Mutational analysis of a minibinder against a YCII-related protein

The binder covers one face of a helix in its target, a YCII-related protein from Alphaproteobacteria, together with the adjoining loop and strand. This surface mixes hydrophobic side chains with acidic ones, and its several glycines leave stretches of backbone accessible. The binder is a helical miniprotein of 64 residues.

Target sequence: MHYALLIHEPEAESYPEGEASPSWHAILDAHGQYGMQMGEAGVFVGGAGLKSATTATTVRVTPSGRTVHDGPFAETREQLGGLYMIDVPDLDAAIDWAKRLPIARNGSIEIRPMLPPPPQG

Starting binder sequence: MSDEELLARLFEEAFEEAKRRGLGAVEFFKIFYEKVRETGSVELKQIVLNNLKEVYDEFERRRR

All structures and outcomes are computed rather than measured, with each mutation assessed by scoring the interface of a predicted complex.

In the starting model, binder helix 2 lies along the target helix from D29 to E40. Binder helix 3 reaches target E19, H25, L28, D29 and G49, and helix 4 covers the region around target M36 and F44. Each round makes one mutation in the working design, the best binder found so far.

1. L52->W, in helix 4, is predicted to weaken binding. The leucine rests against target G32, M36 and F44. Tryptophan keeps the latter two but meets target G35 and G39 in place of G32, while binder A25 and K53 lose their packing against target E40 and V45, respectively. The indole may fit this site only by displacing its neighbours. Leucine is retained.

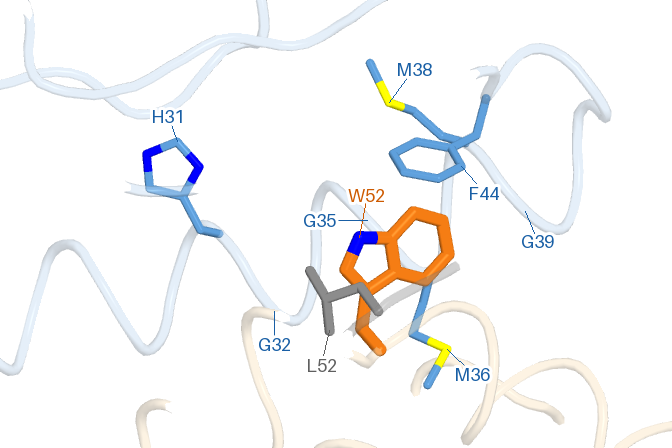
L52->W, with the old side chain in gray, the new one in orange and target residues, including G32, M36 and F44, in blue. Here and below, any dashes link polar atoms that lie close in one sampled model; a bond that most other predictions lack is treated as absent in the text.

2. With K53->H, the design ranks far lower. The helix 4 lysine lies against target F44 and V45, but the histidine variant cannot be placed reliably on the target, so its contacts are unknown. A short ring is plausibly a poor substitute for the long, flexible stem of lysine, which stays.

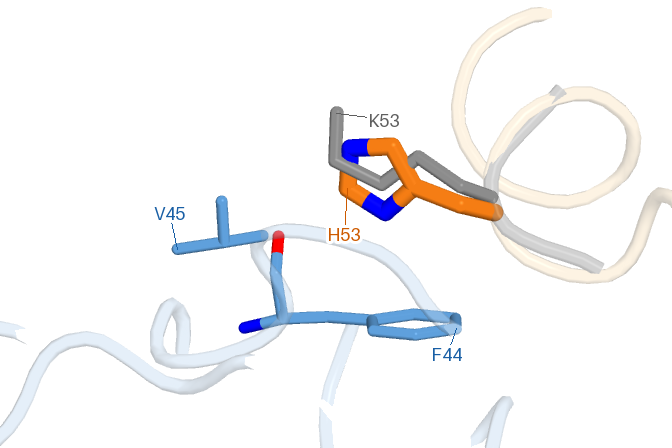
K53->H beside target F44 and V45, with the variant superimposed on the earlier design's pose.

3. V26->Y is inferior by the score. In helix 2, valine touches target M36, Q37 and E40 and makes a backbone hydrogen bond to E40. The prediction gives no dependable binding mode for the tyrosine variant, so poor accommodation of an aromatic ring is only a tentative explanation. The mutation is discarded.

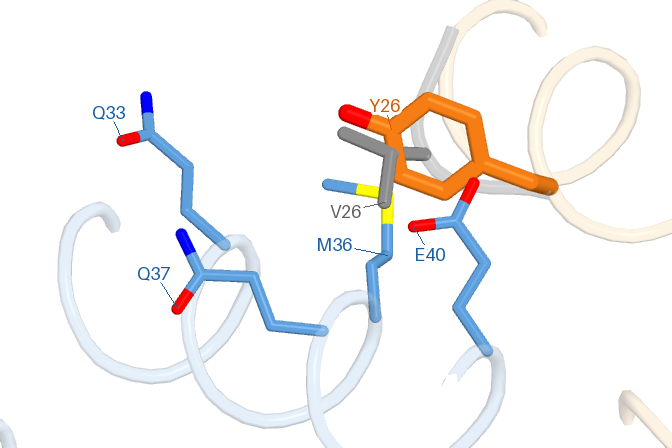
V26->Y with target Q33, M36, Q37 and E40.

4. Y33->Q is predicted to strengthen binding greatly. Both residues sit against target D29 from helix 2, but the hydrogen bond that tyrosine makes to this aspartate gives way to one from glutamine to its backbone. Binder A25 also gains contact with target M36, and binder Q46 with target W24. The slimmer, flexible amide may let both helices settle closer to the target. The mutation enters the working design.

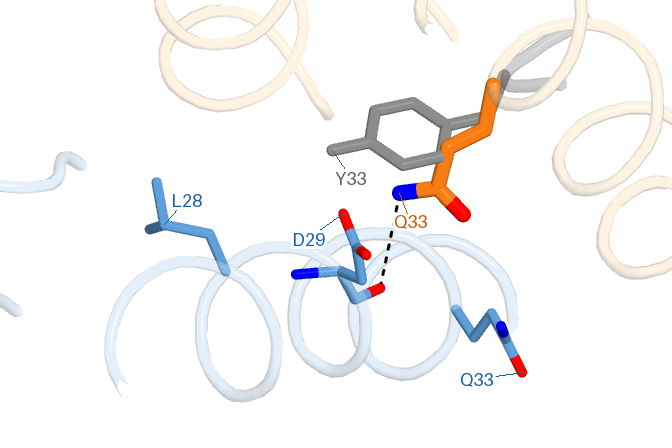
Binder mutation Y33->Q with target L28, D29 and Q33.

5. After L52->Y, the modelled interface deteriorates sharply. Leucine contacts target G32, M36 and F44, whereas the tyrosine complex is too uncertain to interpret. Taken with round 1, the result suggests that a rigid aromatic ring fits this patch poorly, and burying a hydroxyl could add a further cost. The working design is unchanged.

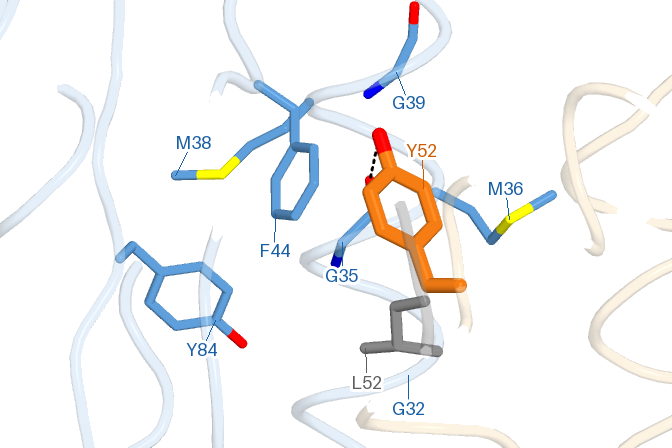
L52->Y among target residues including G32, M36, F44 and Y84.

6. N50->W ranks far below the working design. The helix 3 asparagine forms a hydrogen bond with the backbone of target G49, in the strand, and tryptophan trades this for packing against target A48. The added nonpolar contact apparently cannot compensate for a directional bond to the main chain. Asparagine is kept.

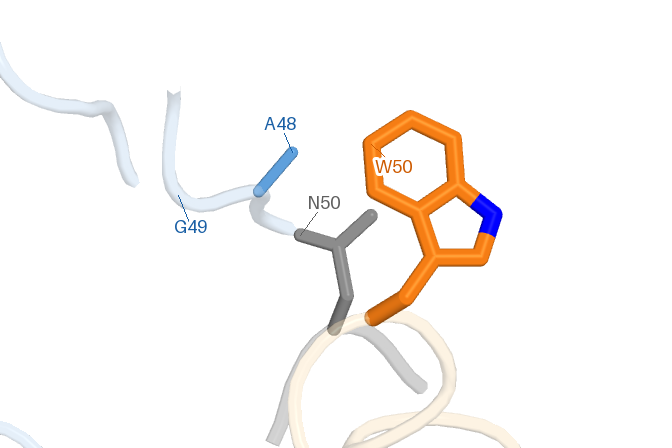
N50->W beside target A48 and G49.

7. K30->M leaves predicted binding about the same. The lysine, in helix 2, leans on target Q33, which methionine only grazes. Neither that contact nor the positive charge seems to contribute much, and the working design keeps its lysine.

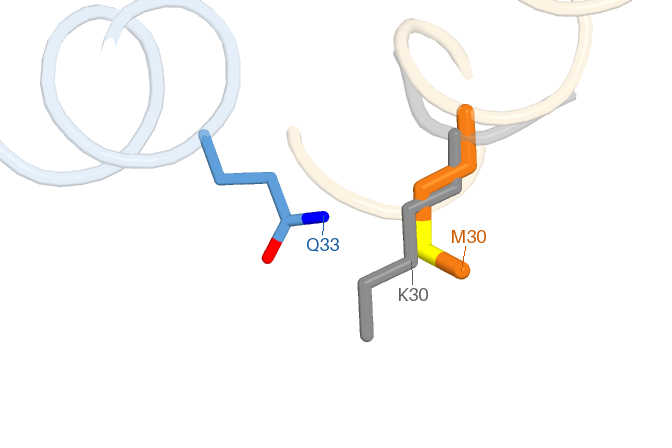
K30->M next to target Q33.

8. A25->L is predicted to weaken binding substantially. The helix 2 alanine fits against target M36 and E40 and makes a backbone hydrogen bond to E40, whereas leucine retains only the M36 contact. Binder V26, Q33 and Y56 also lose packing against target Q37, D29 and E40, respectively, although binder V42 reaches target W24 and binder L49 reaches target H31. Such scattered changes suggest that the larger side chain tilts the binder. Alanine stays.

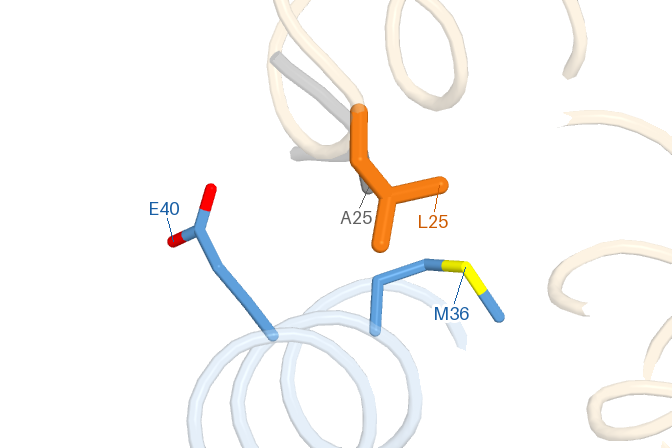
A25->L with target M36 and E40.

9. With L7->A, the design ranks higher. Neither residue makes a persistent contact with the target from this position in helix 1, and the only gain is between binder L52 and target H31. An adjustment in the packing of the binder's own helices is possible, but the contacts do not establish a cause. The mutation is carried forward.

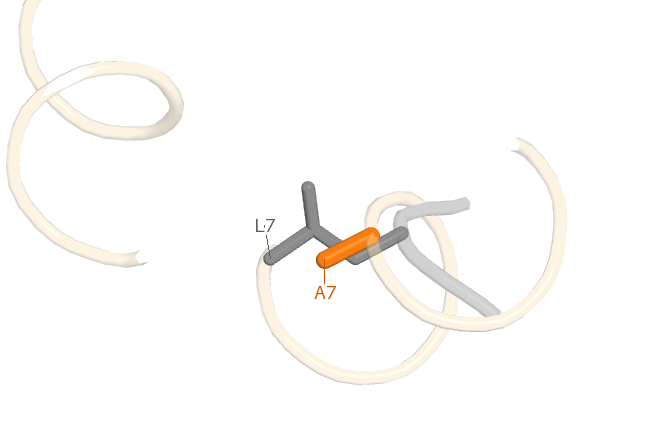
L7->A, with no target residue near enough to be drawn.

10. The modelled interface improves with Q46->V. This helix 3 position gives up a hydrogen bond to target E19 but stays against target W24. Elsewhere, binder V26 recovers its backbone hydrogen bond to target E40 and binder K53 reaches target G46, while a hydrogen bond between binder Q33 and target Q33 disappears. A compact hydrophobic group probably suits the indole of target W24 well enough to outweigh the lost polar contacts. Valine joins the working design.

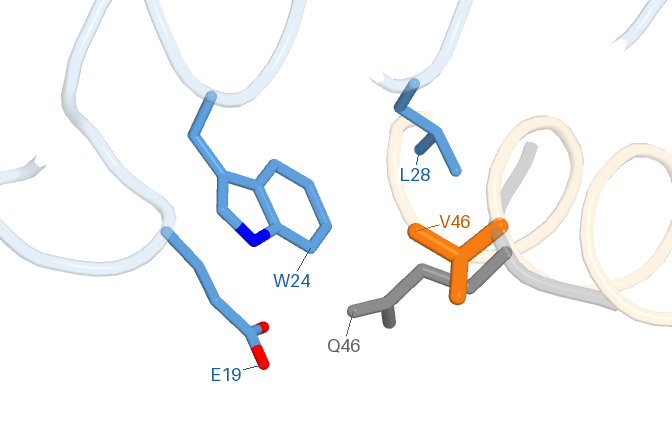
Q46->V with target E19, W24 and L28.

11. V26->F is expected to weaken binding. Phenylalanine keeps valine's packing against target M36 and Q37 and extends it to E40, but the backbone hydrogen bond at this position switches from target E40 to target Q33. Binder A25 loses its own bond to target E40, and binder E60 comes near that like-charged residue. Packing elsewhere shows both gains and losses. As with tyrosine, an aromatic ring appears to unsettle this end of the interface, and valine is retained.

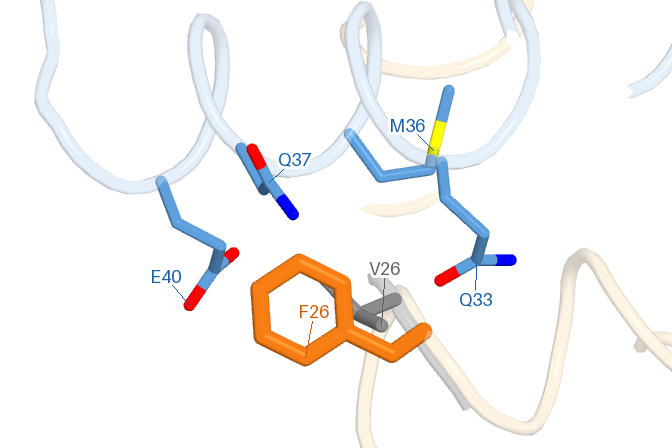
V26->F beside target Q33, M36, Q37 and E40.

12. Y56->W, in helix 4, ranks lower. Tyrosine covers target M36, G39 and E40 and forms a hydrogen bond to the G39 backbone. Tryptophan extends the packing to target F44 but lacks that bond, and binder V26 loses its backbone bond to target E40. New contacts, including a salt bridge from binder R63 to target E40, do not make up the difference, which suggests that the tyrosine hydroxyl matters more than a larger ring. The mutation is dropped.

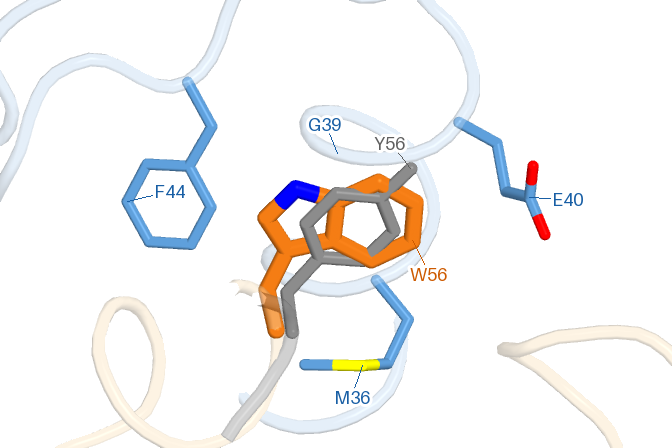
Y56->W with target M36, G39, E40 and F44.

13. By the score, K53->W is markedly inferior. Lysine runs along target F44, V45 and G46, of which tryptophan touches only F44. Binder L52 also loses target H31 and F44, and binder A25 loses target M36. Together with the histidine result, this implies that an extended, flexible chain follows the loop and strand better than a ring does. Lysine remains.

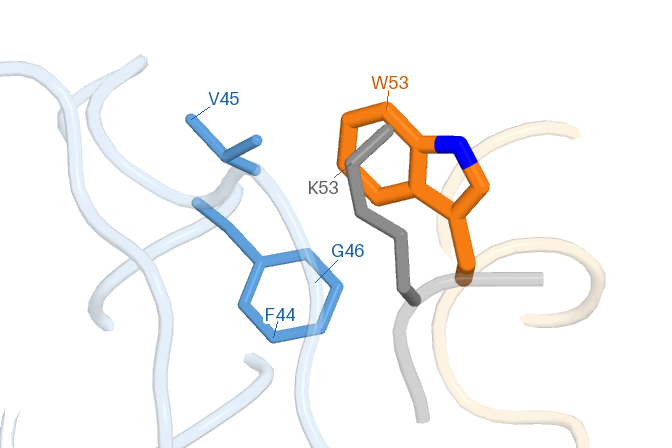
K53->W alongside target F44, V45 and G46.

14. K45->N causes the modelled interface to deteriorate severely. From helix 3, lysine lies against target H25 and D29, forming a hydrogen bond with the first and a salt bridge with the second. The shorter, neutral asparagine offers only a hydrogen bond to target D29. Binder R37 forms a new salt bridge with that aspartate without rescuing the design, so lysine's value probably lies in engaging both partners at once. It is kept.

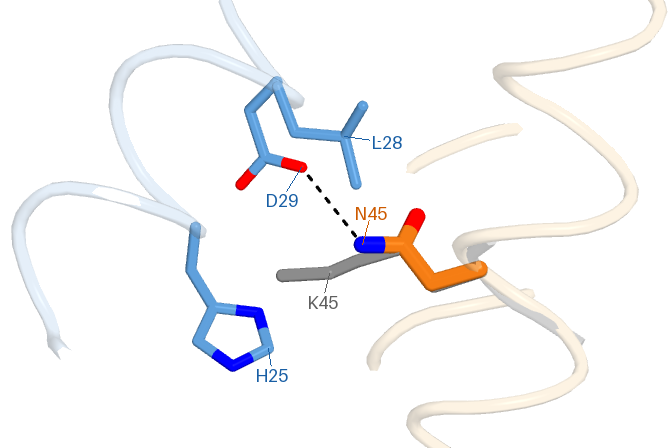
K45->N with target H25, L28 and D29.

15. L52->T is predicted to weaken binding. Leucine in the working design spans target H31, G32, M36 and F44, while threonine reaches only the last two. Binder V55 gains contact with target M36, and the Q33 residues of the two chains form a hydrogen bond. Even so, the small polar side chain presumably leaves the site underfilled, and it is not adopted.

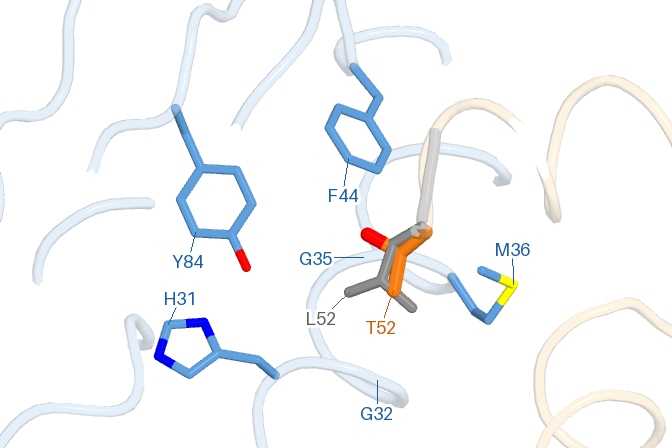
L52->T among target residues including H31, G32, M36 and F44.

16. The N50->L variant ranks much lower. Leucine is close to asparagine in size, but its side chain cannot form the hydrogen bond to the backbone of target G49 and scarcely meets that residue. Binder K53 also loses contact with target G46. This points to the amide chemistry, more than volume, as the useful feature, and asparagine stays.

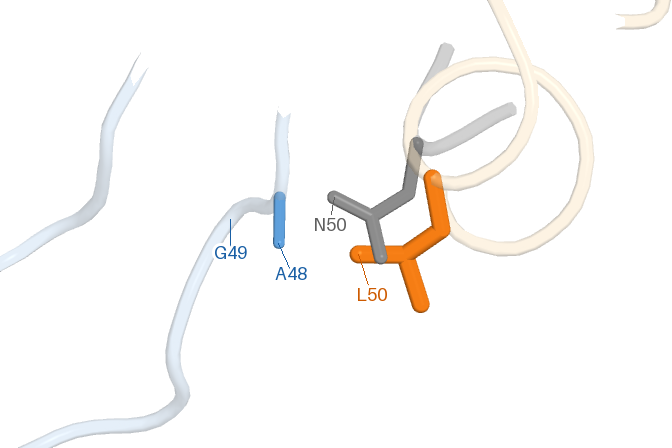
N50->L near target A48 and G49.

17. N50->H is far inferior by the score. The bond to the target G49 backbone is lost, and histidine merely brushes target G47 and A48, although binder K45 gains contact with target L28. Polarity alone thus seems insufficient, with the bond likely depending on asparagine's particular reach and geometry. The working design is unchanged.

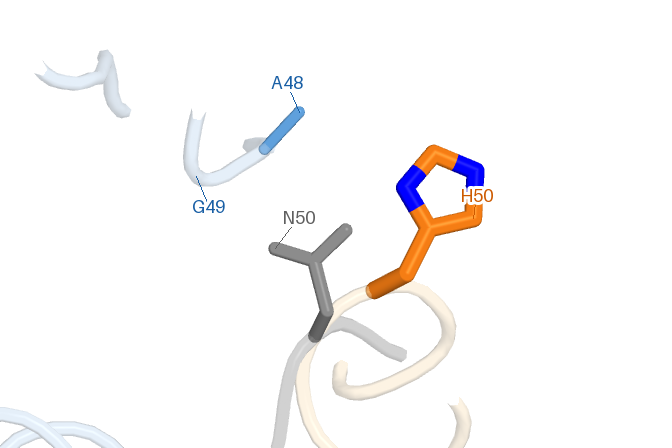
N50->H with target A48 and G49.

18. With L52->I, predicted binding weakens greatly. Isoleucine retains target G32 and F44 and adds G35, but loses H31 and M36. Binder A25 also separates from target M36, and binder K53 from target G46. Because the two side chains are isomers, shape is the likely cause, as branching next to the backbone distributes the same volume differently. Leucine is retained.

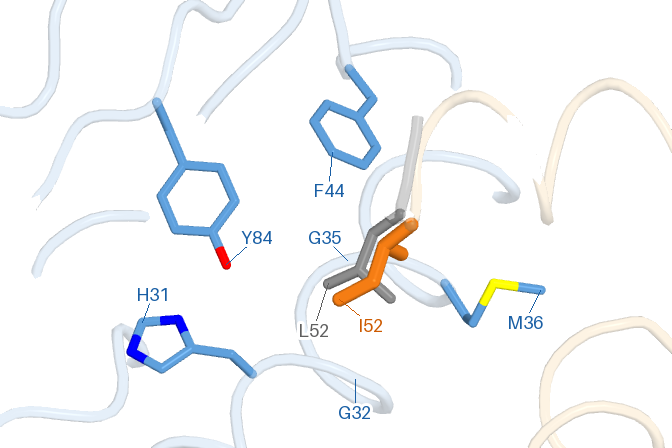
L52->I among target residues including H31, G32, G35, M36 and F44.

19. V26->L ranks about level with the working design. Leucine preserves the packing against target M36 and Q37, while the backbone hydrogen bond moves from target E40 to target Q33. Target E40 also loses its bond with binder A25 and lies near the like charge of binder E60, but gains a hydrogen bond from binder Y56 and a salt bridge from binder R63. These changes may roughly cancel. Valine stays in place.

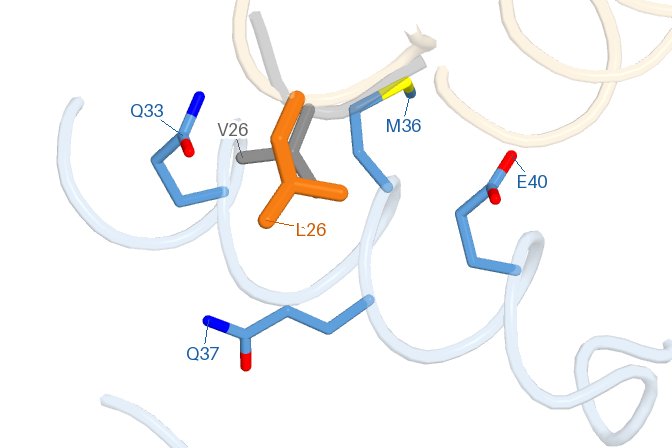
V26->L with target Q33, M36, Q37 and E40.

The best design overall is the one reached in round 10. It combines Y33->Q, L7->A and Q46->V, ranks far higher than the starting binder, and has a confidently predicted interface.

Final binder sequence: MSDEELAARLFEEAFEEAKRRGLGAVEFFKIFQEKVRETGSVELKVIVLNNLKEVYDEFERRRR

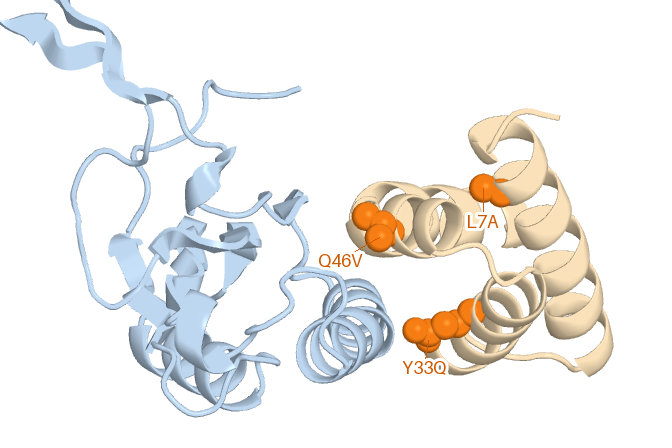
The whole final complex, with the target in pale blue, the binder in pale orange and the side chains that differ from the start as orange spheres.

The predictions favor a binder that closely matches the shape of the surface around target M36, F44 and the nearby glycines. Leucine is preferred at binder position 52 over aromatic and beta-branched alternatives alike. Position 25 does better with a small alanine than with leucine, and position 26 accepts aliphatic valine or leucine more readily than an aromatic ring. Binder F29, against target G32 and M36, and binder L49, against target L28, complete this hydrophobic face, although neither is tested by mutation.

Around this face, the models favor well-placed polar groups. Binder K45 engages target H25 and D29, while binder Q33, N50 and Y56 form hydrogen bonds to the target backbone at D29, G49 and G39, respectively. A long, flexible lysine at binder position 53 follows target F44 to G46, and a compact valine at position 46 suits target W24. Binder position 30 tolerates methionine, and alanine is favored at position 7, away from the interface, for reasons that remain unclear. The changes to avoid are those that force larger or more rigid side chains into closely fitted sites, shorten and neutralize binder K45, or sacrifice the hydrogen bonds to the target backbone, even in exchange for additional packing.